# A nanobody against the helices and loops of NusB

The starting design is a 118-residue nanobody that sits across two helices of its target and the stretch of loop between them. That target is the transcription antitermination protein NusB from Candidatus Hepatoplasma crinochetorum. The structures and binding changes described here are computational predictions, and none has been measured.

Target sequence: MNAKFDYSDRKKMIYFFYKQFLLEQIEEKMIEDLHQNFSEYHFSEQEEKEVLKIINNFSELKLKIKKVLPSDWKWERINNLEKSILIYTAAEMIIFKQKKAIAIDNAIKYAKKYCDLKTYRLLNLILDKIEI

Starting nanobody: QVQLVESGGGLVQAGGSLRLSCAASGSSGRIYKMGWYRQAPGKQRDFLAVILSDGFAQYADSVKGRFTISRDNAKNTAYLQMNSLKVEDTAVYYCAAKFSGGGGTVYWGQGTQVTVSS

In silico complex, binder last:
Amino acid sequence: MNAKFDYSDRKKMIYFFYKQFLLEQIEEKMIEDLHQNFSEYHFSEQEEKEVLKIINNFSELKLKIKKVLPSDWKWERINNLEKSILIYTAAEMIIFKQKKAIAIDNAIKYAKKYCDLKTYRLLNLILDKIEI
Amino acid sequence: QVQLVESGGGLVQAGGSLRLSCAASGSSGRIYKMGWYRQAPGKQRDFLAVILSDGFAQYADSVKGRFTISRDNAKNTAYLQMNSLKVEDTAVYYCAAKFSGGGGTVYWGQGTQVTVSS
Repeated sequence: MNAKFDYSDRKKMIYFFYKQFLLEQIEEKMIEDLHQNFSEYHFSEQEEKEVLKIINNFSELKLKIKKVLPSDWKWERINNLEKSILIYTAAEMIIFKQKKAIAIDNAIKYAKKYCDLKTYRLLNLILDKIEI
Repeated sequence: QVQLVESGGGLVQAGGSLRLSCAASGSSGRIYKMGWYRQAPGKQRDFLAVILSDGFAQYADSVKGRFTISRDNAKNTAYLQMNSLKVEDTAVYYCAAKFSGGGGTVYWGQGTQVTVSS
């Protein structure tokens, strides 16, 4: 069973990137925030390494998501929580090599619990199309 | 019983330099990360610099170019070289460390006063 995923771990990662989108931080500022406020995030050593890998690949991840948006959607239309879920889930698939179906299922479960009704459908549509 | 002890603080004229040291003791584990922070009266503690066990360093914008962090892994010691000091750098300076097996726990030193006079 590959269900090593912990909702508390995903929740921490999503929270971190949600904050970065809310504050409109560039990558250098994301790294600074990680160190300034690391008691806020409760990251283990492994989790900090994962966050840093995502930040270092942030532009690539964003580009891969933008390439598969529906034709009537703009990146700016996607709210900050949805952006955070997309970035983290794309990182799971592309950087950390999680099986696509598992990463998407976990993102949908998170969205059903914490987001508006339409969010999980949008996430599923986008994430299914991401090229690995 | 991990202890972090800062040293090297004191009074210095603006434009001068100081070198702070932070020695960690009482640990059998590898220190993953060591960092320097400061707190001026009435302000929150601010990040200055961090260094990982492989030597990767990151700095706050406010001190980039003036401050340099380094570490000696054999001695479990981090250093902060502070050049071109300004009155605004006056604060209590704190060392922090995280251990690889520590589950995210941060250990703090007691702090050392740095006072920069005009």

Numbering runs sequentially along each chain, with no antibody scheme applied. At one end of the site, the binder's R30, Y32, K33, K98 and S100 gather around the target's acidic E45 and E48. In the middle, its K33, Y37, K98 and V106 pack against the target's F38. At the other end, its framework and CDR2 meet the target's I31, H35 and Q36, and its K64 pairs with the target's E28.

All mutations are in the binder. Each variant is built on and compared with the reference, the best design so far, which is initially the starting one.

## The CDR loops along the site

G104->L replaces a CDR3 glycine that only grazes the target's F43 and S44. Against the target, this variant is a predicted regression from the reference. It has no reliable docked position, so its contacts cannot explain the loss. Leucine may fit this surface poorly, or the loop may miss the freedom of glycine without gaining enough in return.

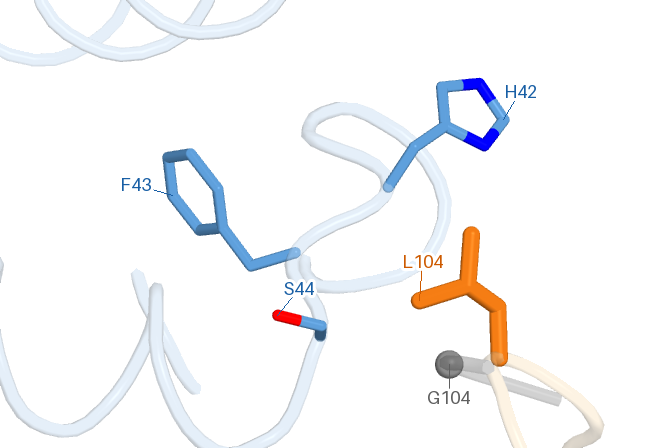
G104->L, laid onto the earlier design's pose near the target's H42, F43 and S44, with the old side chain gray, the new one orange and target residues blue. Only one of the repeated predictions is pictured each time, with dashes for its possible hydrogen bonds; some don't hold up in repeat predictions, and the text doesn't count them.

R30->K, K33->R and V50->T come together. In CDR1, R30 forms a salt bridge with the target's E45, while K33 hydrogen-bonds to H35, packs against F38 and pairs with E48. V50, in CDR2, rests against the target's H35. The modelled complex is less tight than the reference, and its arrangement is uncertain. Both charges are preserved, so side-chain shape or the added polarity at 50 may be responsible, but the three mutations cannot be separated.

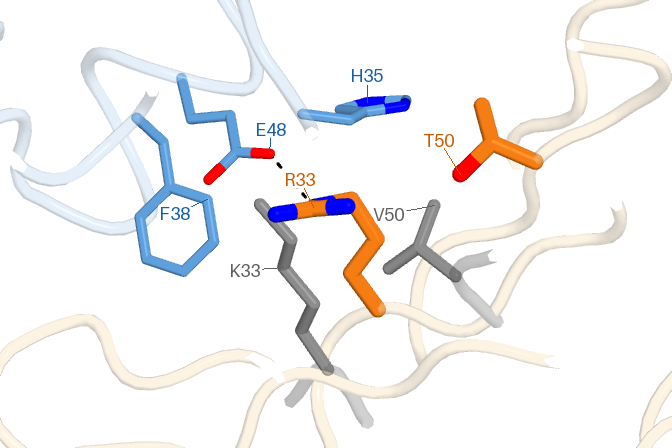
K33->R and V50->T with the target's H35, F38 and E48.

G102->R alters a CDR3 position with no persistent target contact. The binder carrying it roughly matches the reference in predicted binding and is not kept. The arginine finds no lasting partner either, which suggests that positive charge merely in the neighbourhood of an acidic patch adds little.

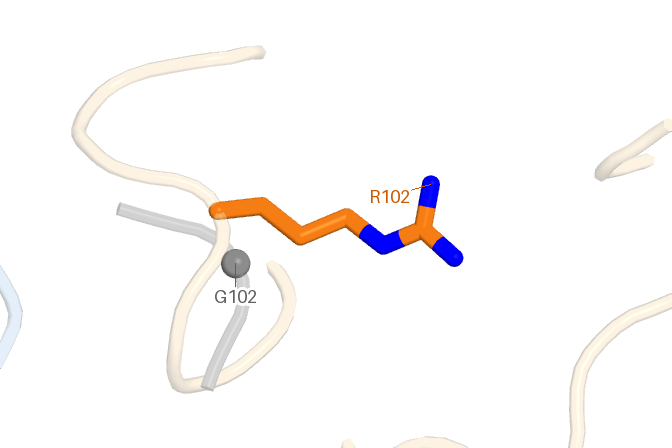
G102->R, with no target residue close enough to be drawn.

## Around the target's E45 and E48

Y32->H and S100->R change two neighbours of these glutamates. Y32 lies against both and hydrogen-bonds to E48, and S100 hydrogen-bonds to E45. The pair is a computed step down from the reference, with no dependable pose. Arginine beside a glutamate looks attractive, but it needs far more room than serine, and histidine lacks the reach of tyrosine. Either could be the problem.

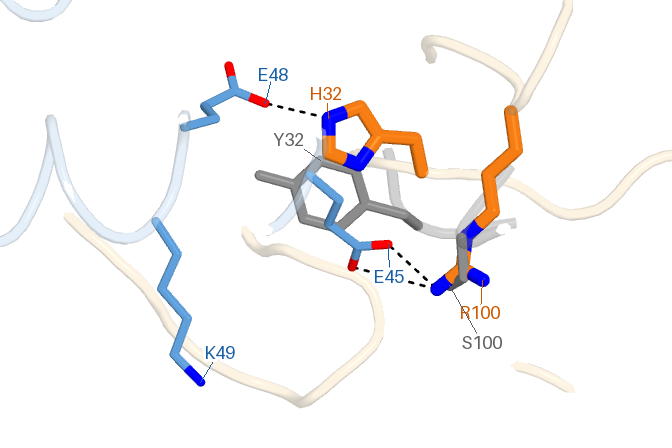
Y32->H and S100->R with the target's E45, E48 and K49.

Y32->R replaces the same ring over E45 and E48, this time with Q58->M, at a CDR2 residue that packs against the target's I31 and H35. This complex is predicted to hold less tightly than the reference. The model cannot place it with confidence, and the cost could come from either end of the interface.

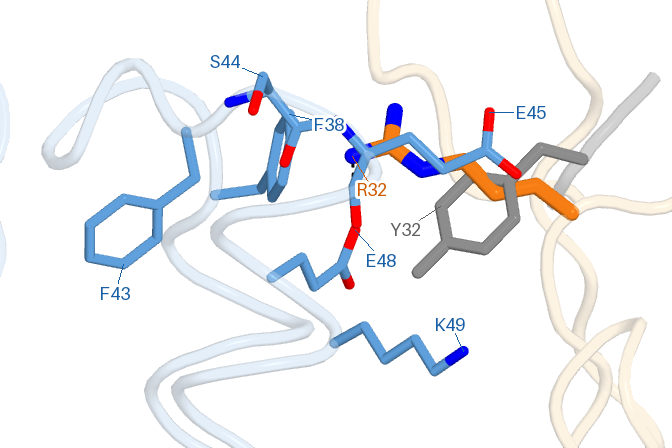
Y32->R with the target's F38, F43, S44, E45, E48 and K49.

S100->N, on its own, changes the serine that hydrogen-bonds to the target's E45. It underperforms the reference in modelled binding and yields no trustworthy pose. Asparagine can still donate a hydrogen bond, so I suspect that size or backbone preference matters more here than polarity.

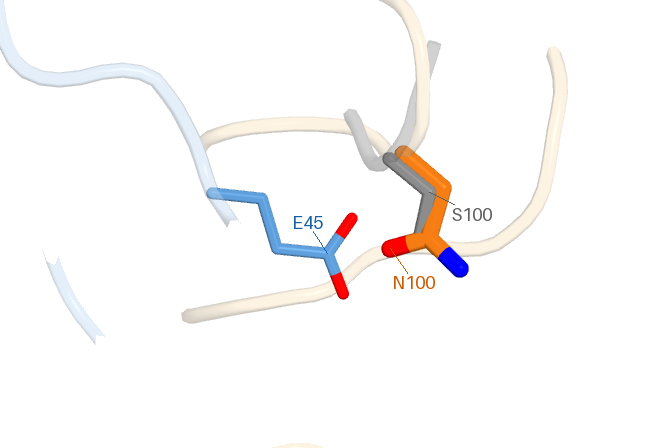
S100->N beside the target's E45.

## The tip of CDR3 and the edge of CDR2

G103->T and G104->Y replace adjacent glycines, the first with no regular target contact and the second just brushing the target's F43 and S44. The result is a predicted improvement, and it becomes the reference. Y104 packs against the target's H42, F43 and S44, while T103 makes no consistent contact. The binder's K98 loses its salt bridge to E48. A broad aromatic ring plausibly suits this loop in a way that leucine did not, although T103 could contribute by shaping CDR3.

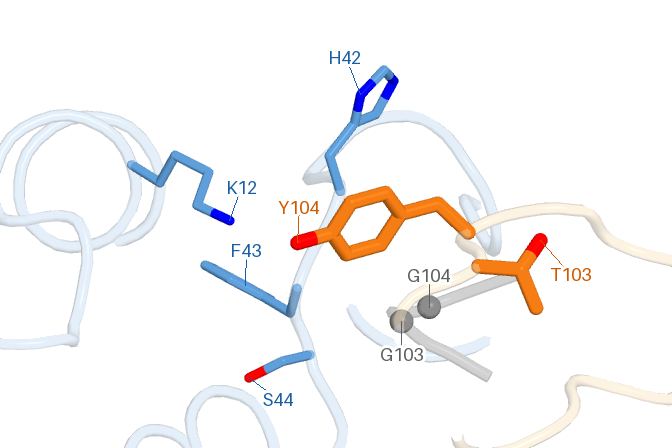
G104->Y and G103->T with the target's K12, H42, F43 and S44.

S53->M lengthens a CDR2 residue at the very edge of contact with the target's E45. The complex is computed to be about as tight as the reference, which stays in place. Methionine does not engage the target, and the model loses both the salt bridge from the binder's R30 to E45 and the packing of its K33 on E48. Those contacts seem dispensable here, or their loss is offset in some way the contacts do not show.

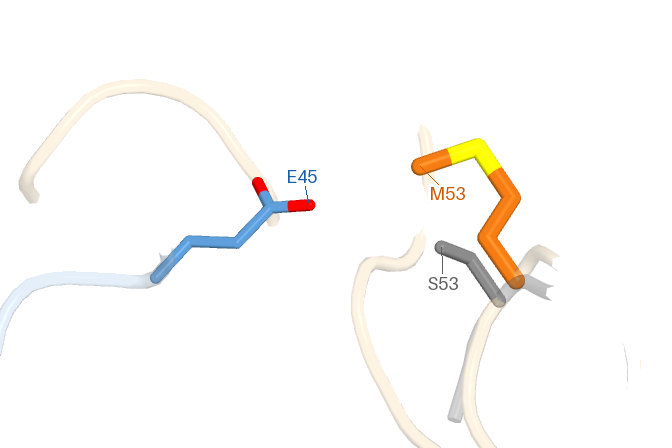
S53->M near the target's E45.

## Facing the target's H35 and F38

Q58->Y is paired with K98->A. In the current reference, Q58 packs against the target's I31 and H35 and hydrogen-bonds to H35, while K98 hydrogen-bonds to the backbone of the target's F43. This binder falls far short of the reference in predicted binding, and no clear binding mode emerges. Tyrosine might crowd the helix, or alanine might leave a gap beneath CDR3.

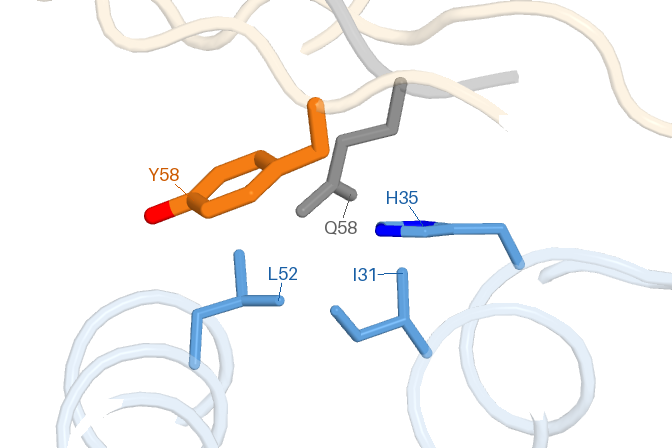
Q58->Y with the target's I31, H35 and L52.

A97->S changes a CDR3 residue that makes no stable target contact, and S100->T adds a methyl group to the serine bonded to the target's E45. Together they are a modelled regression, with the docking unresolved. Threonine keeps the hydroxyl, so the result fits the idea that 100 dislikes added bulk, though A97->S may share the blame.

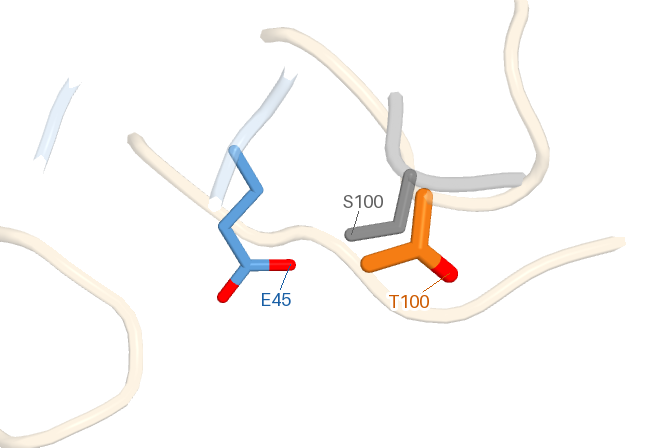
S100->T beside the target's E45.

V50->Y and V106->I enlarge two valines, which rest on the target's H35 and F38 respectively. The complex is expected to be far weaker than the reference and has no convincing pose. Tyrosine is much the larger change and could push the helix away, but the isoleucine cannot be excused on this evidence.

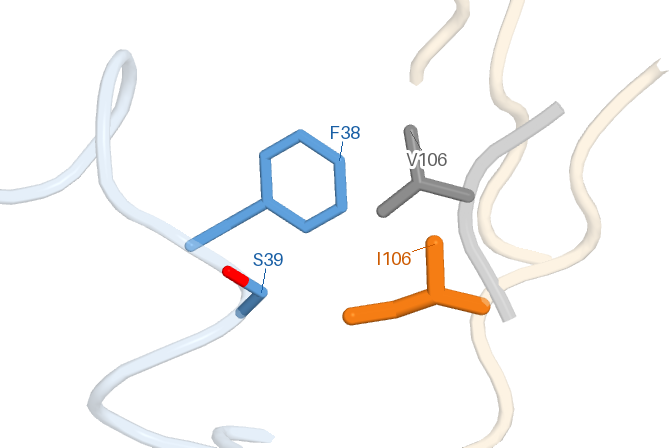
V106->I with the target's F38 and S39.

Y32->D, K33->L and V106->K change the charge at three interface positions. Y32 packs on the target's E45 and E48 and hydrogen-bonds to E48. K33 bonds to H35, lies against F38 and E48 and forms a salt bridge with E48, and V106 also touches F38. This binder underperforms the reference by a wide predicted margin, and the model settles on no position for it. Each mutation is chemically suspect: aspartate faces two glutamates, leucine cannot make the salt bridge, and lysine brings charge to a nonpolar contact.

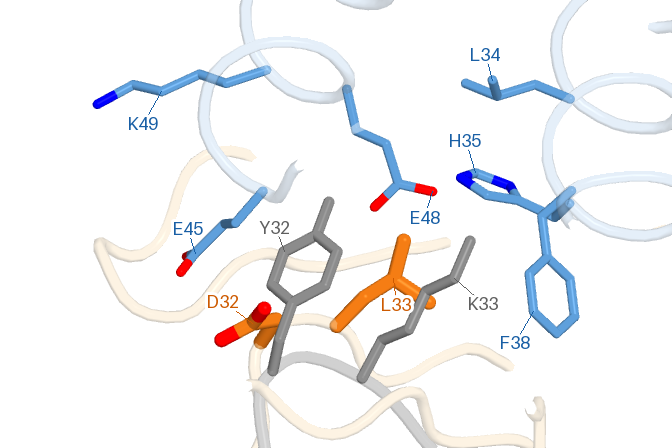
K33->L and Y32->D with the target's L34, H35, F38, E45, E48 and K49.

V50->I adds a single carbon to the valine lying against the target's H35. The prediction is essentially no change, and the mutation is not carried forward. Isoleucine packs on H35 just as valine does. The position appears to accept a modest nonpolar side chain, with no reward for the extra volume.

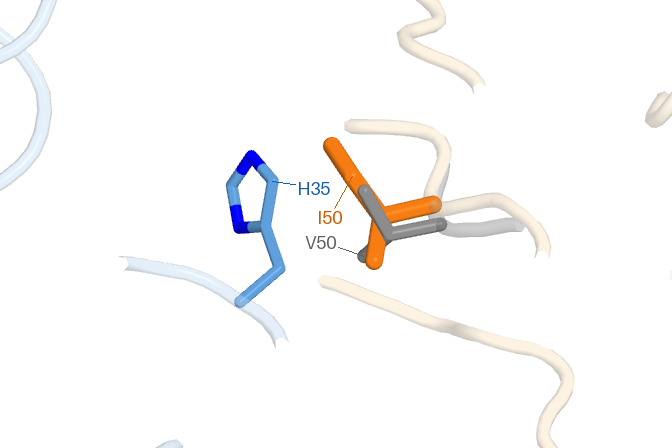
V50->I against the target's H35.

## Between the target's Q36 and E48

F56->R, K98->I and S100->G arrive together. F56, in CDR2, has no sustained target contact, K98 hydrogen-bonds to the backbone of the target's F43, and S100 to its E45. The complex is predicted to be far tighter than the reference and takes its place.

I98 now packs against the target's F38, G100 only skims E45, and R56 makes no steady contact. The rest of the interface readjusts. The binder's L52 meets the target's H35, its K33 bonds to the backbone of L34, and its Y37 moves its hydrogen bond from the backbone of H35 to that of Q36. Hydrogen bonds from the binder's Y32 to E48 and from its R45 backbone to Q36 disappear.

My reading is that isoleucine gives F38 a nonpolar partner, as alanine would be too short to do, while glycine lets CDR3 settle where larger residues could not. No variant isolates any of the three, so the credit belongs to the set.

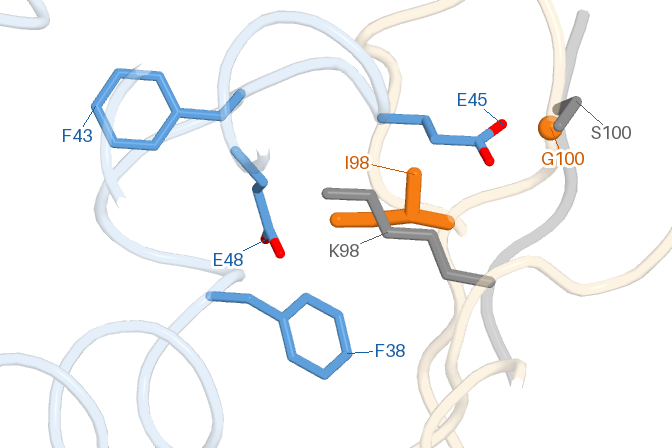
K98->I and S100->G with the target's F38, F43, E45 and E48.

Y32->R is now tried alone, replacing a ring that packs against the target's E45 and E48. The binder carrying it falls far below the reference in computed binding. Yet the arginine forms a salt bridge with E48, packs on E45 and hydrogen-bonds to the backbone of F43. The binder's Y104 gains contacts with the target's H42 and F38 backbone, while its V50 loses touch with H35 and its K33 trades bonds to H35 and the L34 backbone for one to the H35 backbone.

These exchanges do not explain so large a drop. Perhaps the rigid ring supports the binder's seating better than a flexible charge, which would fit the losses in every variant lacking Y32.

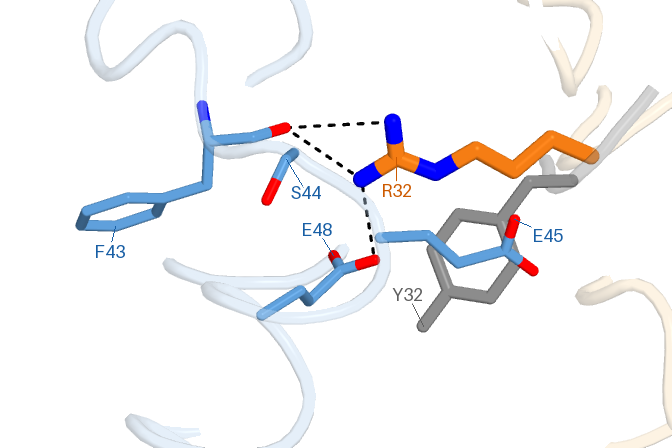
Y32->R with the target's F43, S44, E45 and E48.

Q58->S shortens a residue that, in this reference, packs on the target's H35 and hydrogen-bonds to Q36. It is a predicted improvement and is kept. Serine retains the bond to Q36 and gives up the packing. The binder's Y32 regains its hydrogen bond to E48, and its K33 bonds to the backbone of H35 and N37 in place of the H35 side chain. The binder's Y104 and V106 lose their packing on the target's S44 and S39, respectively. A small polar residue probably lets the helix sit more comfortably, consistent with the poorer variants containing methionine or tyrosine here.

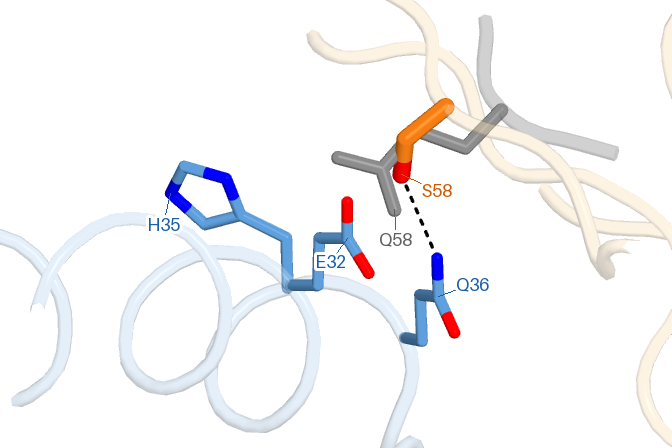
Q58->S with the target's E32, H35 and Q36.

## The whole interface

The best design carries F56->R, Q58->S, K98->I, S100->G, G103->T and G104->Y. It is predicted to bind far better than the start, with a confidently modelled interface.

Final nanobody: QVQLVESGGGLVQAGGSLRLSCAASGSSGRIYKMGWYRQAPGKQRDFLAVILSDGRASYADSVKGRFTISRDNAKNTAYLQMNSLKVEDTAVYYCAAIFGGGTYTVYWGQGTQVTVSS

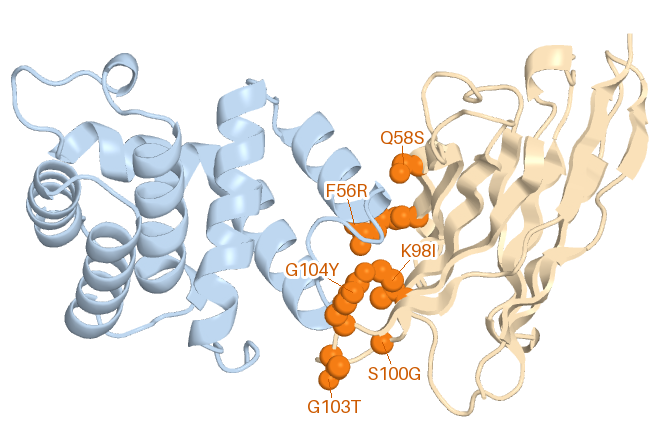
The final complex, with the target pale blue, the binder pale orange and side chains that differ from the start as orange spheres.

The predictions favor a binder that surrounds the target's F38 with nonpolar surface, supplied here by Y37, V50, A96, I98 and the stem of K33. Against the target's H35 and Q36, they favor valine or isoleucine at 50 and a small hydrogen-bonding residue at 58, with the binder's F47 and L52 completing the packing. The target's H42 and F43 appear to suit an aromatic ring at 104.

At the target's E45 and E48, the favored arrangement keeps tyrosine at 32, with R30 and K33 providing salt bridges. It also has glycine at 100, next to a G101 whose backbone bonds to the target's E45 and Q46. The predictions argue against side chains larger than serine at 100, leucine at 104 and probably bulky residues at 50 or 58. Above all, they argue against trading Y32 for a charge, even one that complements the target.